# Reading a minibinder interface on a DUF4245 protein

The target is a DUF4245 domain-containing protein from Evansella, and the sequence used here may be just one domain of it. The site spans a set of strands, their adjoining loops and nearby helical segments.

Target sequence: MTFNQAVRELPFPVLLPDDLPEGWEIAETVYDEELLVVSYDTGDGGRIELVQDQNIQGLELYTLRNYIISGSTSQDLIESGITIQEFSDFIGELISFDEPVPTIQYTFVKKKNLFGSLENIPVYQVIGKEATLGDIRKFTERLEAVPQ

Starting minibinder, 74 residues: NEEERERRKYIILLKVYLRNFFLYKKILEILLKMYEKVKKDSEEGKKLKEGIEKNKKKIEYFGKKVEKVIKKLQ

Predicted complex (target, then binder):
Amino acid sequence: MTFNQAVRELPFPVLLPDDLPEGWEIAETVYDEELLVVSYDTGDGGRIELVQDQNIQGLELYTLRNYIISGSTSQDLIESGITIQEFSDFIGELISFDEPVPTIQYTFVKKKNLFGSLENIPVYQVIGKEATLGDIRKFTERLEAVPQ
Amino acid sequence: NEEERERRKYIILLKVYLRNFFLYKKILEILLKMYEKVKKDSEEGKKLKEGIEKNKKKIEYFGKKVEKVIKKLQ
Repeated sequence: MTFNQAVRELPFPVLLPDDLPEGWEIAETVYDEELLVVSYDTGDGGRIELVQDQNIQGLELYTLRNYIISGSTSQDLIESGITIQEFSDFIGELISFDEPVPTIQYTFVKKKNLFGSLENIPVYQVIGKEATLGDIRKFTERLEAVPQ
Repeated sequence: NEEERERRKYIILLKVYLRNFFLYKKILEILLKMYEKVKKDSEEGKKLKEGIEKNKKKIEYFGKKVEKVIKKLQ
């Protein structure tokens, strides 16, 4: 199965970057049923993994909606080390950990999808391994839906 | 070769499924803490209960995916 065939067969809007930051390149593409993972090497030794799966879900979508409406987050999120982060048209949750390598995980949705039914909105994930929050921002802000 | 590509695919899938399994477990812990602090029969309490149940199902889903991939790697 080709990459373009896999993208067309996935049951959700697939995101891919319009372009890559200078020095970045595609490293790997993996498919399994309803999962797509595309990995990229950054220009300075980090790795970005874009994970797309119909079953990915971040924190409760109502929490993200309420953050957009009021700017408020819960004390329990703060104590758990989860940060709500907006990048361009996206909003999601950042979590960081240092083992086995420094990693930032960003699980996110398109902001506009939070203002209709929350039953089946697409959720996406970007994972930066030995990469900075700036790398995550640069990558995520380049994401566009692929025509299906 | 093809066998090496197949194994590499399952190793990547295992890492993805394990990461999501632990993500949803962490989210469940947060939801349970929030649920303790609200009136259970309030609007907020009912929404948190729904989120808790959805998270339990996500944990189960990714747990089963992990088991499937481990069998493929044996």

Structures and outcomes here all come from prediction, and none has been measured in a lab. The starting design has no reliably modelled position on the target. Each step mutates the binder and is compared with the best design so far.

## Step 1: p.Lys15Glu

Computed binding goes up sharply, and the mutation is kept. With lysine at this first-helix position, the binder has no convincing placement. Glu15 forms a salt bridge with the target's Lys129, although it also lies near the target's negative Glu49. The charge reversal probably turns repulsion from Lys129 into attraction.

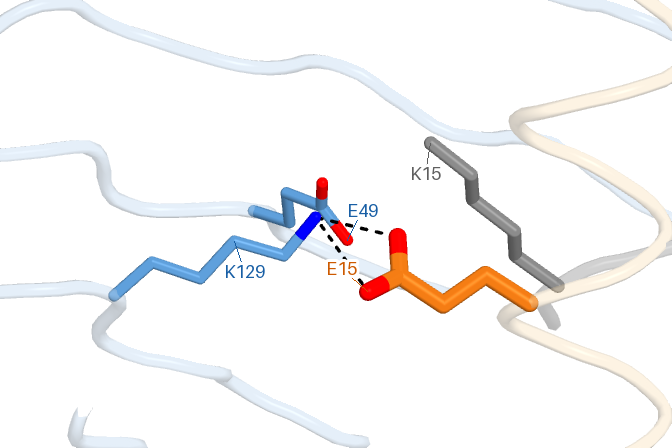
Binder p.Lys15Glu with target Glu49 and Lys129; close-ups show the old side chain in gray, the new in orange and target residues in blue. In every panel, a dashed line is a polar contact in that particular model; the description keeps to bonds found in a majority of the models.

## Step 2: p.Leu13Arg

The modelled interface improves greatly, so Arg13 stays. Leu13, in the first helix, rests against target Val30, Asp32 and Leu35. Arginine still touches Val30, but also hydrogen-bonds to the Tyr31 backbone and forms a salt bridge with Asp32. Its greasy stem and charged tip seem to suit this mixed surface. Binder Ile12 and Lys65 gain contacts, while Val16, Tyr17 and Arg19 lose some.

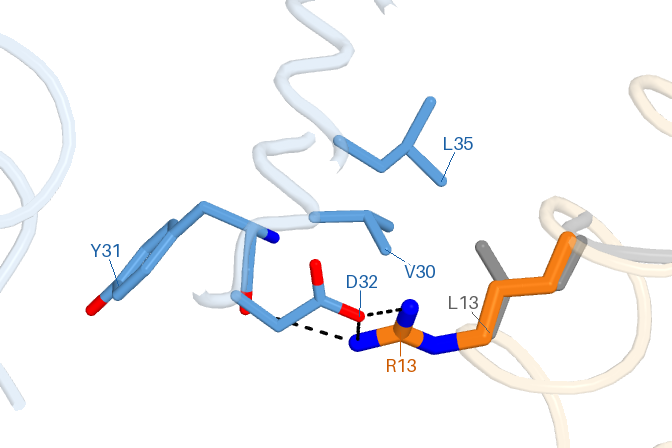
Binder p.Leu13Arg with target Val30, Tyr31, Asp32 and Leu35.

## Step 3: p.Ile27Val

This variant is predicted to bind worse and is dropped. Ile27, further along the first helix, sits against Gly58 and Leu59 in a target loop. Valine, one carbon smaller, only grazes Gly58, and binder Ile30 loses touch with target Ile82. The shorter side chain apparently leaves this spot underfilled.

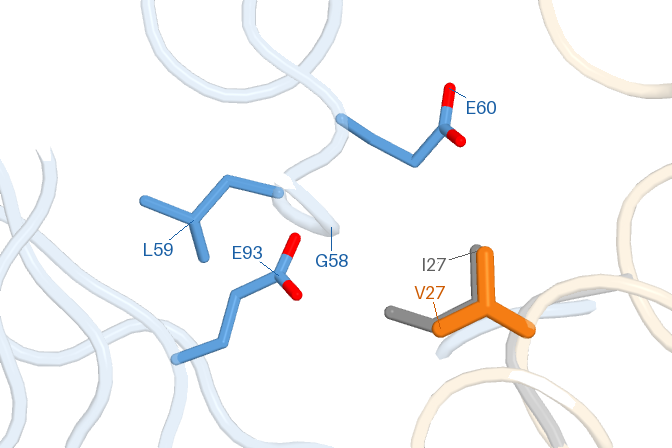
Binder p.Ile27Val with target Gly58, Leu59, Glu60 and Glu93.

## Step 4: p.Tyr61Asn

Computed binding falls steeply, and Tyr61 remains. From the second helix, the tyrosine hydrogen-bonds to target Glu34 and Asn55 and leans against the latter. Asparagine makes no lasting contact. It can form hydrogen bonds too, but probably lacks the reach and broad surface of the ring.

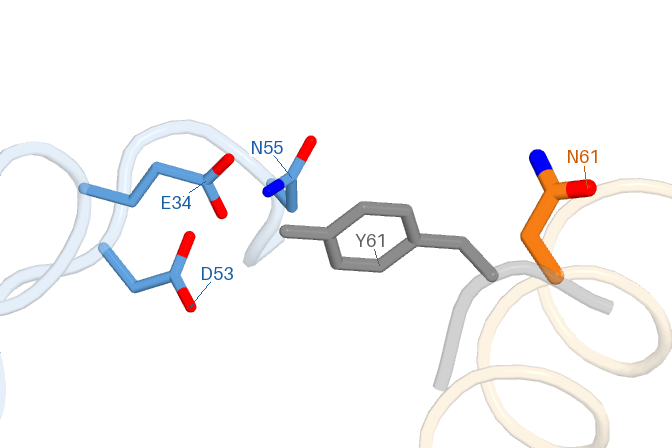
Binder p.Tyr61Asn with target Glu34, Asp53 and Asn55.

## Step 5: p.Asn20Asp

The modelled interface deteriorates badly, and the mutation is discarded. Asn20, in the first helix, hydrogen-bonds to Gln125 on a target strand. With aspartate, the binder can no longer be placed with confidence. The side chains are nearly the same shape, so the likely cause is the lost hydrogen-bond donor, the added negative charge, or both.

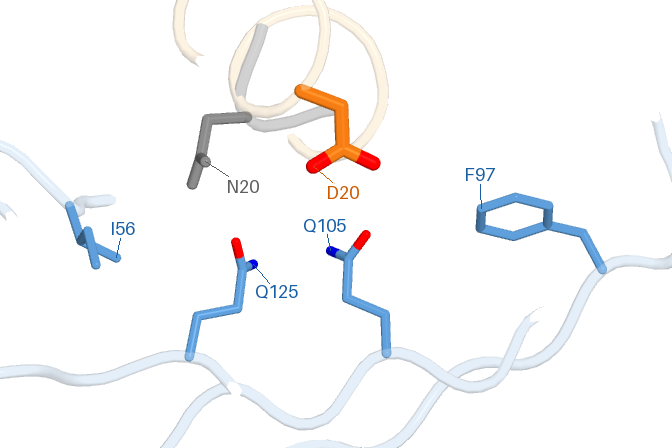
Binder p.Asn20Asp with target Ile56, Phe97, Gln105 and Gln125.

## Step 6: p.Arg5Thr

Computed binding is essentially unchanged, and the best design so far keeps Arg5. Near the start of the first helix, neither arginine nor threonine engages the target consistently, which probably explains the indifference.

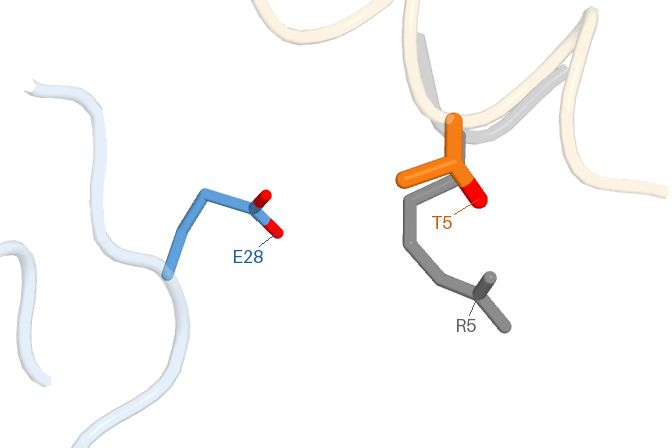
Binder p.Arg5Thr with target Glu28.

## Step 7: p.Phe62Leu

This mutation is predicted to impair binding severely and is not kept. Phe62, in the second helix, lies against the target's loop residues Asn55 and Ile56. Leucine holds on to neither, and new contacts from binder Arg19 and Lys26 do not compensate. Hydrophobicity alone seems insufficient without the ring's reach.

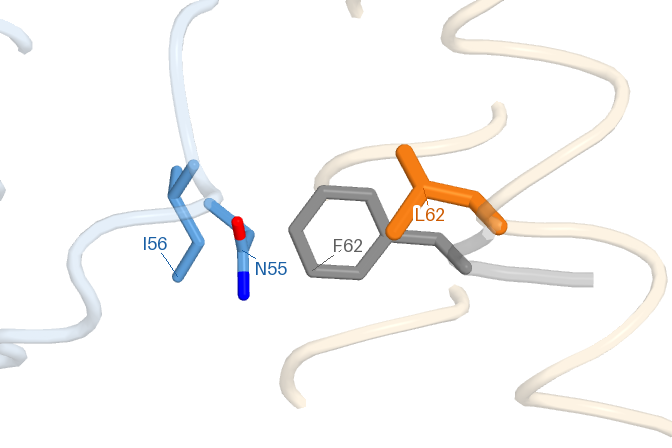
Binder p.Phe62Leu with target Asn55 and Ile56.

## Step 8: p.Lys54Arg

The design is predicted to bind better and becomes the best design so far. Lys54, in the second helix, only brushes target Gln57. Arg54 forms a salt bridge with target Glu60, and the binder's neighbouring Asn55 gains a hydrogen bond to that same glutamate. The charge is unchanged, so arginine's longer reach and broader tip probably make the difference.

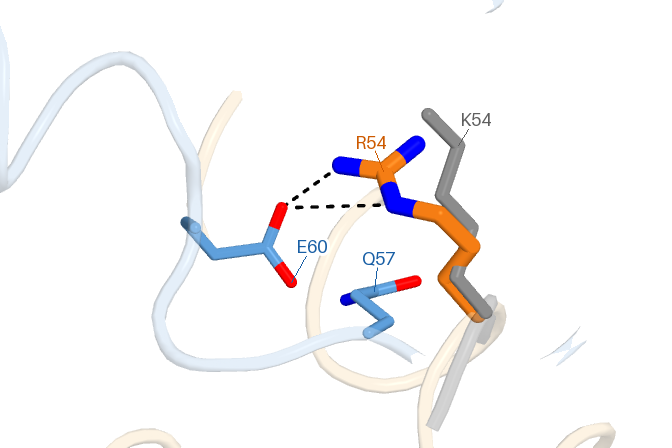
Binder p.Lys54Arg with target Gln57 and Glu60.

## Step 9: p.Gly51Lys

Computed binding drops a long way, so Gly51 stays. This second-helix glycine makes only glancing contact with target Glu60. Lysine reaches target Asp76 and forms a salt bridge, but the binder settles differently: its Ile12 leaves target Glu28, and its Arg13 leaves Val30 and the Tyr31 backbone. Other salt bridges appear, yet they seem not to repay that displacement.

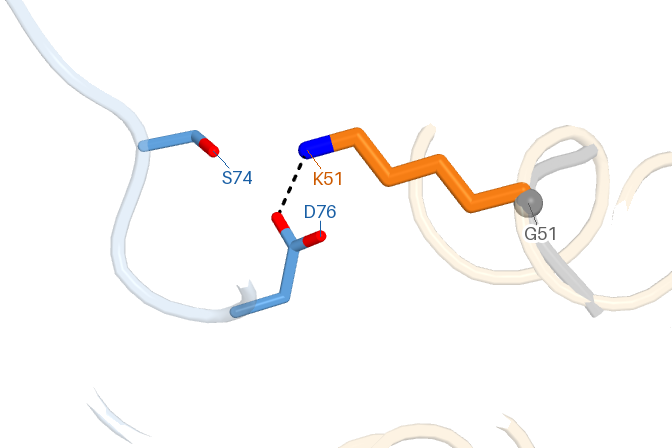
Binder p.Gly51Lys with target Ser74 and Asp76, the old binder superimposed on the new pose.

## Step 10: p.Arg13Val

The modelled interface deteriorates, and Arg13 is retained. Valine touches target Asp32 and Leu35 but gives up arginine's contact with Val30, its hydrogen bond to the Tyr31 backbone and its salt bridge. Binder Lys9 takes over the pairing with Asp32, while Lys65 loses target Glu34. As with leucine earlier, a purely hydrophobic side chain appears to serve this spot less well.

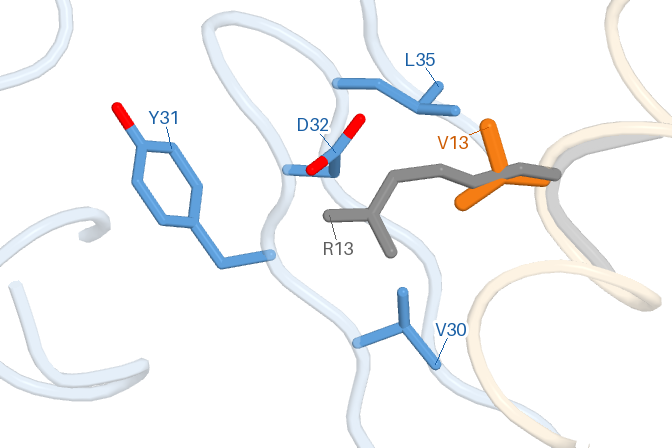
Binder p.Arg13Val with target Val30, Tyr31, Asp32 and Leu35.

## Step 11: p.Gly51Lys + p.Lys58Ala + p.Tyr61His

Together, these second-helix mutations are predicted to impair binding, and none is kept. Lys51 again pairs with target Asp76, also touching Glu60 and hydrogen-bonding to Ser74. Ala58 loses lysine's hydrogen bond to the target's Asn55 backbone and only skims Gln57 and Gly58. His61 bonds to that backbone and, like tyrosine, rests against Asn55.

The binder moves, losing the same Ile12 and Arg13 contacts as in step 9. The predicted penalty is smaller than for Lys51 alone, but the effects of Ala58 and His61 cannot be separated.

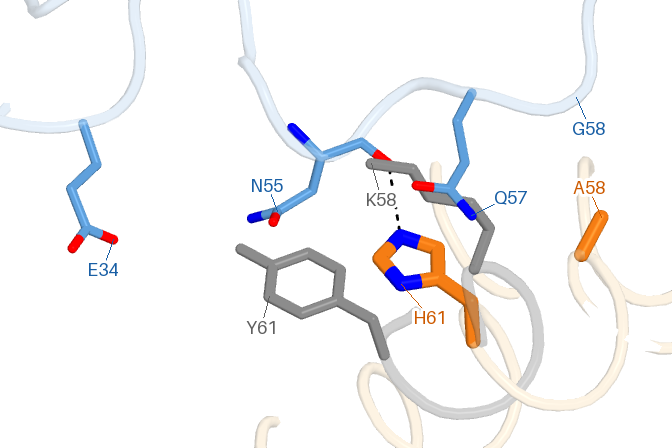
Binder p.Lys58Ala and p.Tyr61His with target Glu34, Asn55, Gln57 and Gly58.

## Step 12: p.Arg13Val + p.Ile27Leu + p.Gly51Lys

This combination is predicted to bind much worse and is set aside. Val13 touches only target Leu35, without arginine's polar bonds. Leu27 meets target Ile82 instead of Gly58 and Leu59. Lys51 pairs with target Asp76, and the binder is again displaced. Val13 and Lys51 each lower computed binding alone, so the result says little about Leu27.

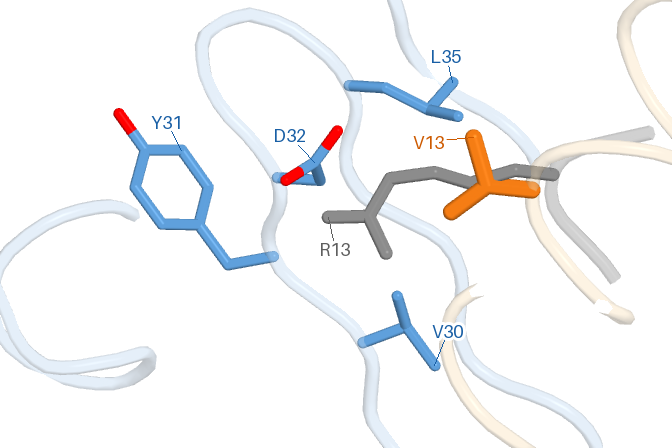
Binder p.Arg13Val with target Val30, Tyr31, Asp32 and Leu35.

## Step 13: p.Phe62Tyr

Computed binding goes down sharply, and the best design so far keeps Phe62. Tyrosine leaves phenylalanine's place against target Asn55 and Ile56 to touch and hydrogen-bond with Asp53. Binder Asn55 also loses its bond to target Glu60. In this sequence, the added hydroxyl seems to draw the ring away from a useful position.

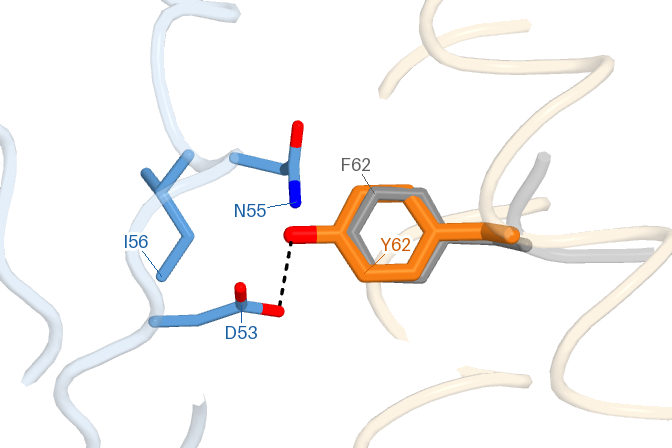
Binder p.Phe62Tyr with target Asp53, Asn55 and Ile56.

## Step 14: p.Glu44Tyr

The variant is predicted to bind worse and is not carried forward. Neither glutamate nor tyrosine at this second-helix position keeps hold of the target, and binder Ile30 even gains a contact with target Leu77. The contacts do not explain the decline.

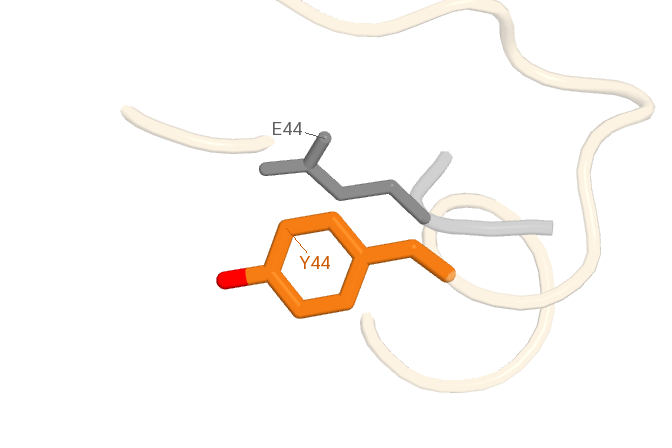
Binder p.Glu44Tyr, with no target residue near enough to draw.

## Step 15: p.Asn55Ala

The modelled interface suffers a large setback, so the mutation is dropped. The binder's Asn55, in the second helix, hydrogen-bonds to target Glu60. Alanine is short and nonpolar and makes no lasting contact, while binder Arg19 also slips off target Gln105. Position 55 appears to need a polar group that can reach the Glu60 loop.

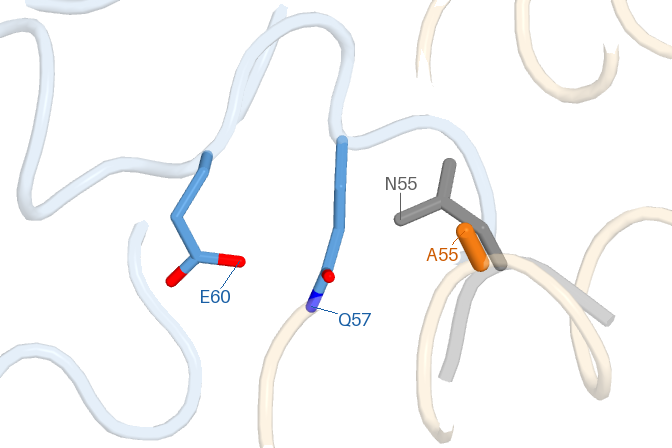
Binder p.Asn55Ala with target Gln57 and Glu60.

## Step 16: p.Lys33Arg + p.Asn55Lys + p.Phe62Tyr

Computed binding goes up, and all three mutations are kept. In the first helix, Arg33 forms a salt bridge with target Asp76, which lysine only grazed. Binder Lys55 replaces asparagine's hydrogen bond to target Glu60 with a salt bridge, and adds hydrogen bonds to Gln57 and the Gly58 backbone. Binder Tyr62 stays against target Asn55 and hydrogen-bonds to the Ile56 backbone.

Tyr62 alone sharply lowers computed binding, so its surroundings seem to matter. The gain belongs to the combination and cannot be assigned to any one mutation.

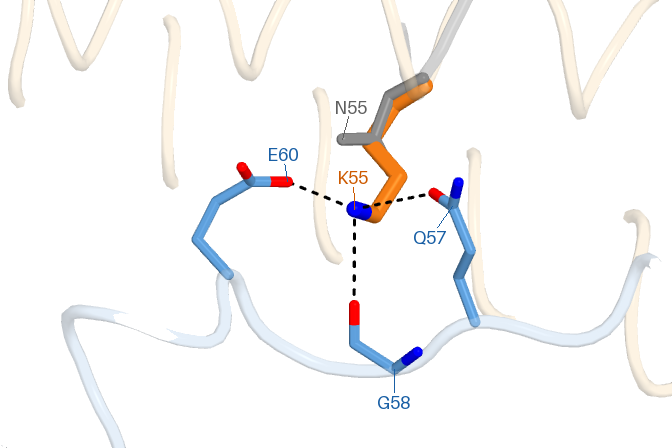
Binder p.Asn55Lys with target Gln57, Gly58 and Glu60.

## The resulting design

The best design overall comes from step 16 and carries p.Leu13Arg + p.Lys15Glu + p.Lys33Arg + p.Lys54Arg + p.Asn55Lys + p.Phe62Tyr. It is predicted to bind far better than the start, with a confidently modelled interface.

Final sequence: NEEERERRKYIIRLEVYLRNFFLYKKILEILLRMYEKVKKDSEEGKKLKEGIERKKKKIEYYGKKVEKVIKKLQ

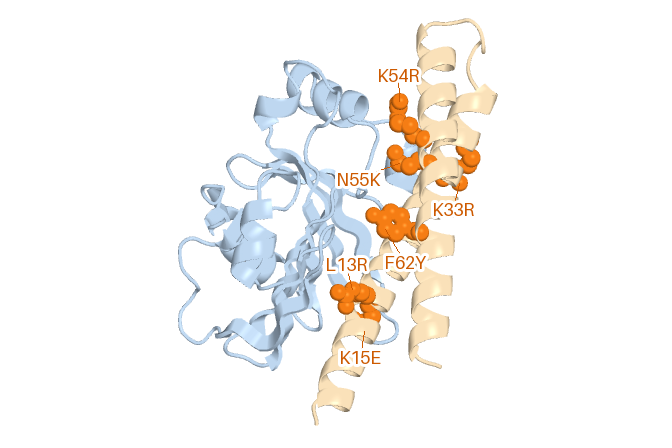
The whole final complex, with the target in pale blue, the binder in pale orange and side chains that differ from the start as orange spheres.

## What this target wants from a binder

Along the binder's first helix, the predictions favor arginine at 13 for target Val30 and Asp32, glutamate at 15 for Lys129, and a neutral amide at 20 for Gln125. Isoleucine at 27 suits the target's Gly58 and Leu59. Binder Ile12, Val16, Leu23 and Ile30 add hydrophobic contact and Arg19 pairs with target Glu49, though none of these is tested by mutation.

On the second helix, the predictions favor arginine at 54 and a hydrogen-bond donor at 55, both facing target Glu60, with aromatic rings at 61 and 62 against the target's Asn55 loop. Tyrosine at 62 is supported only alongside Lys55 and Arg33, the latter facing target Asp76.

They argue against lysine at 15, aspartate at 20, leucine or valine at 13, smaller side chains at 27, 55, 61 or 62 and, for unclear reasons, tyrosine at 44. Position 51 looks best left as glycine: every variant with lysine there gains a salt bridge, but moves the binder and is predicted to bind worse.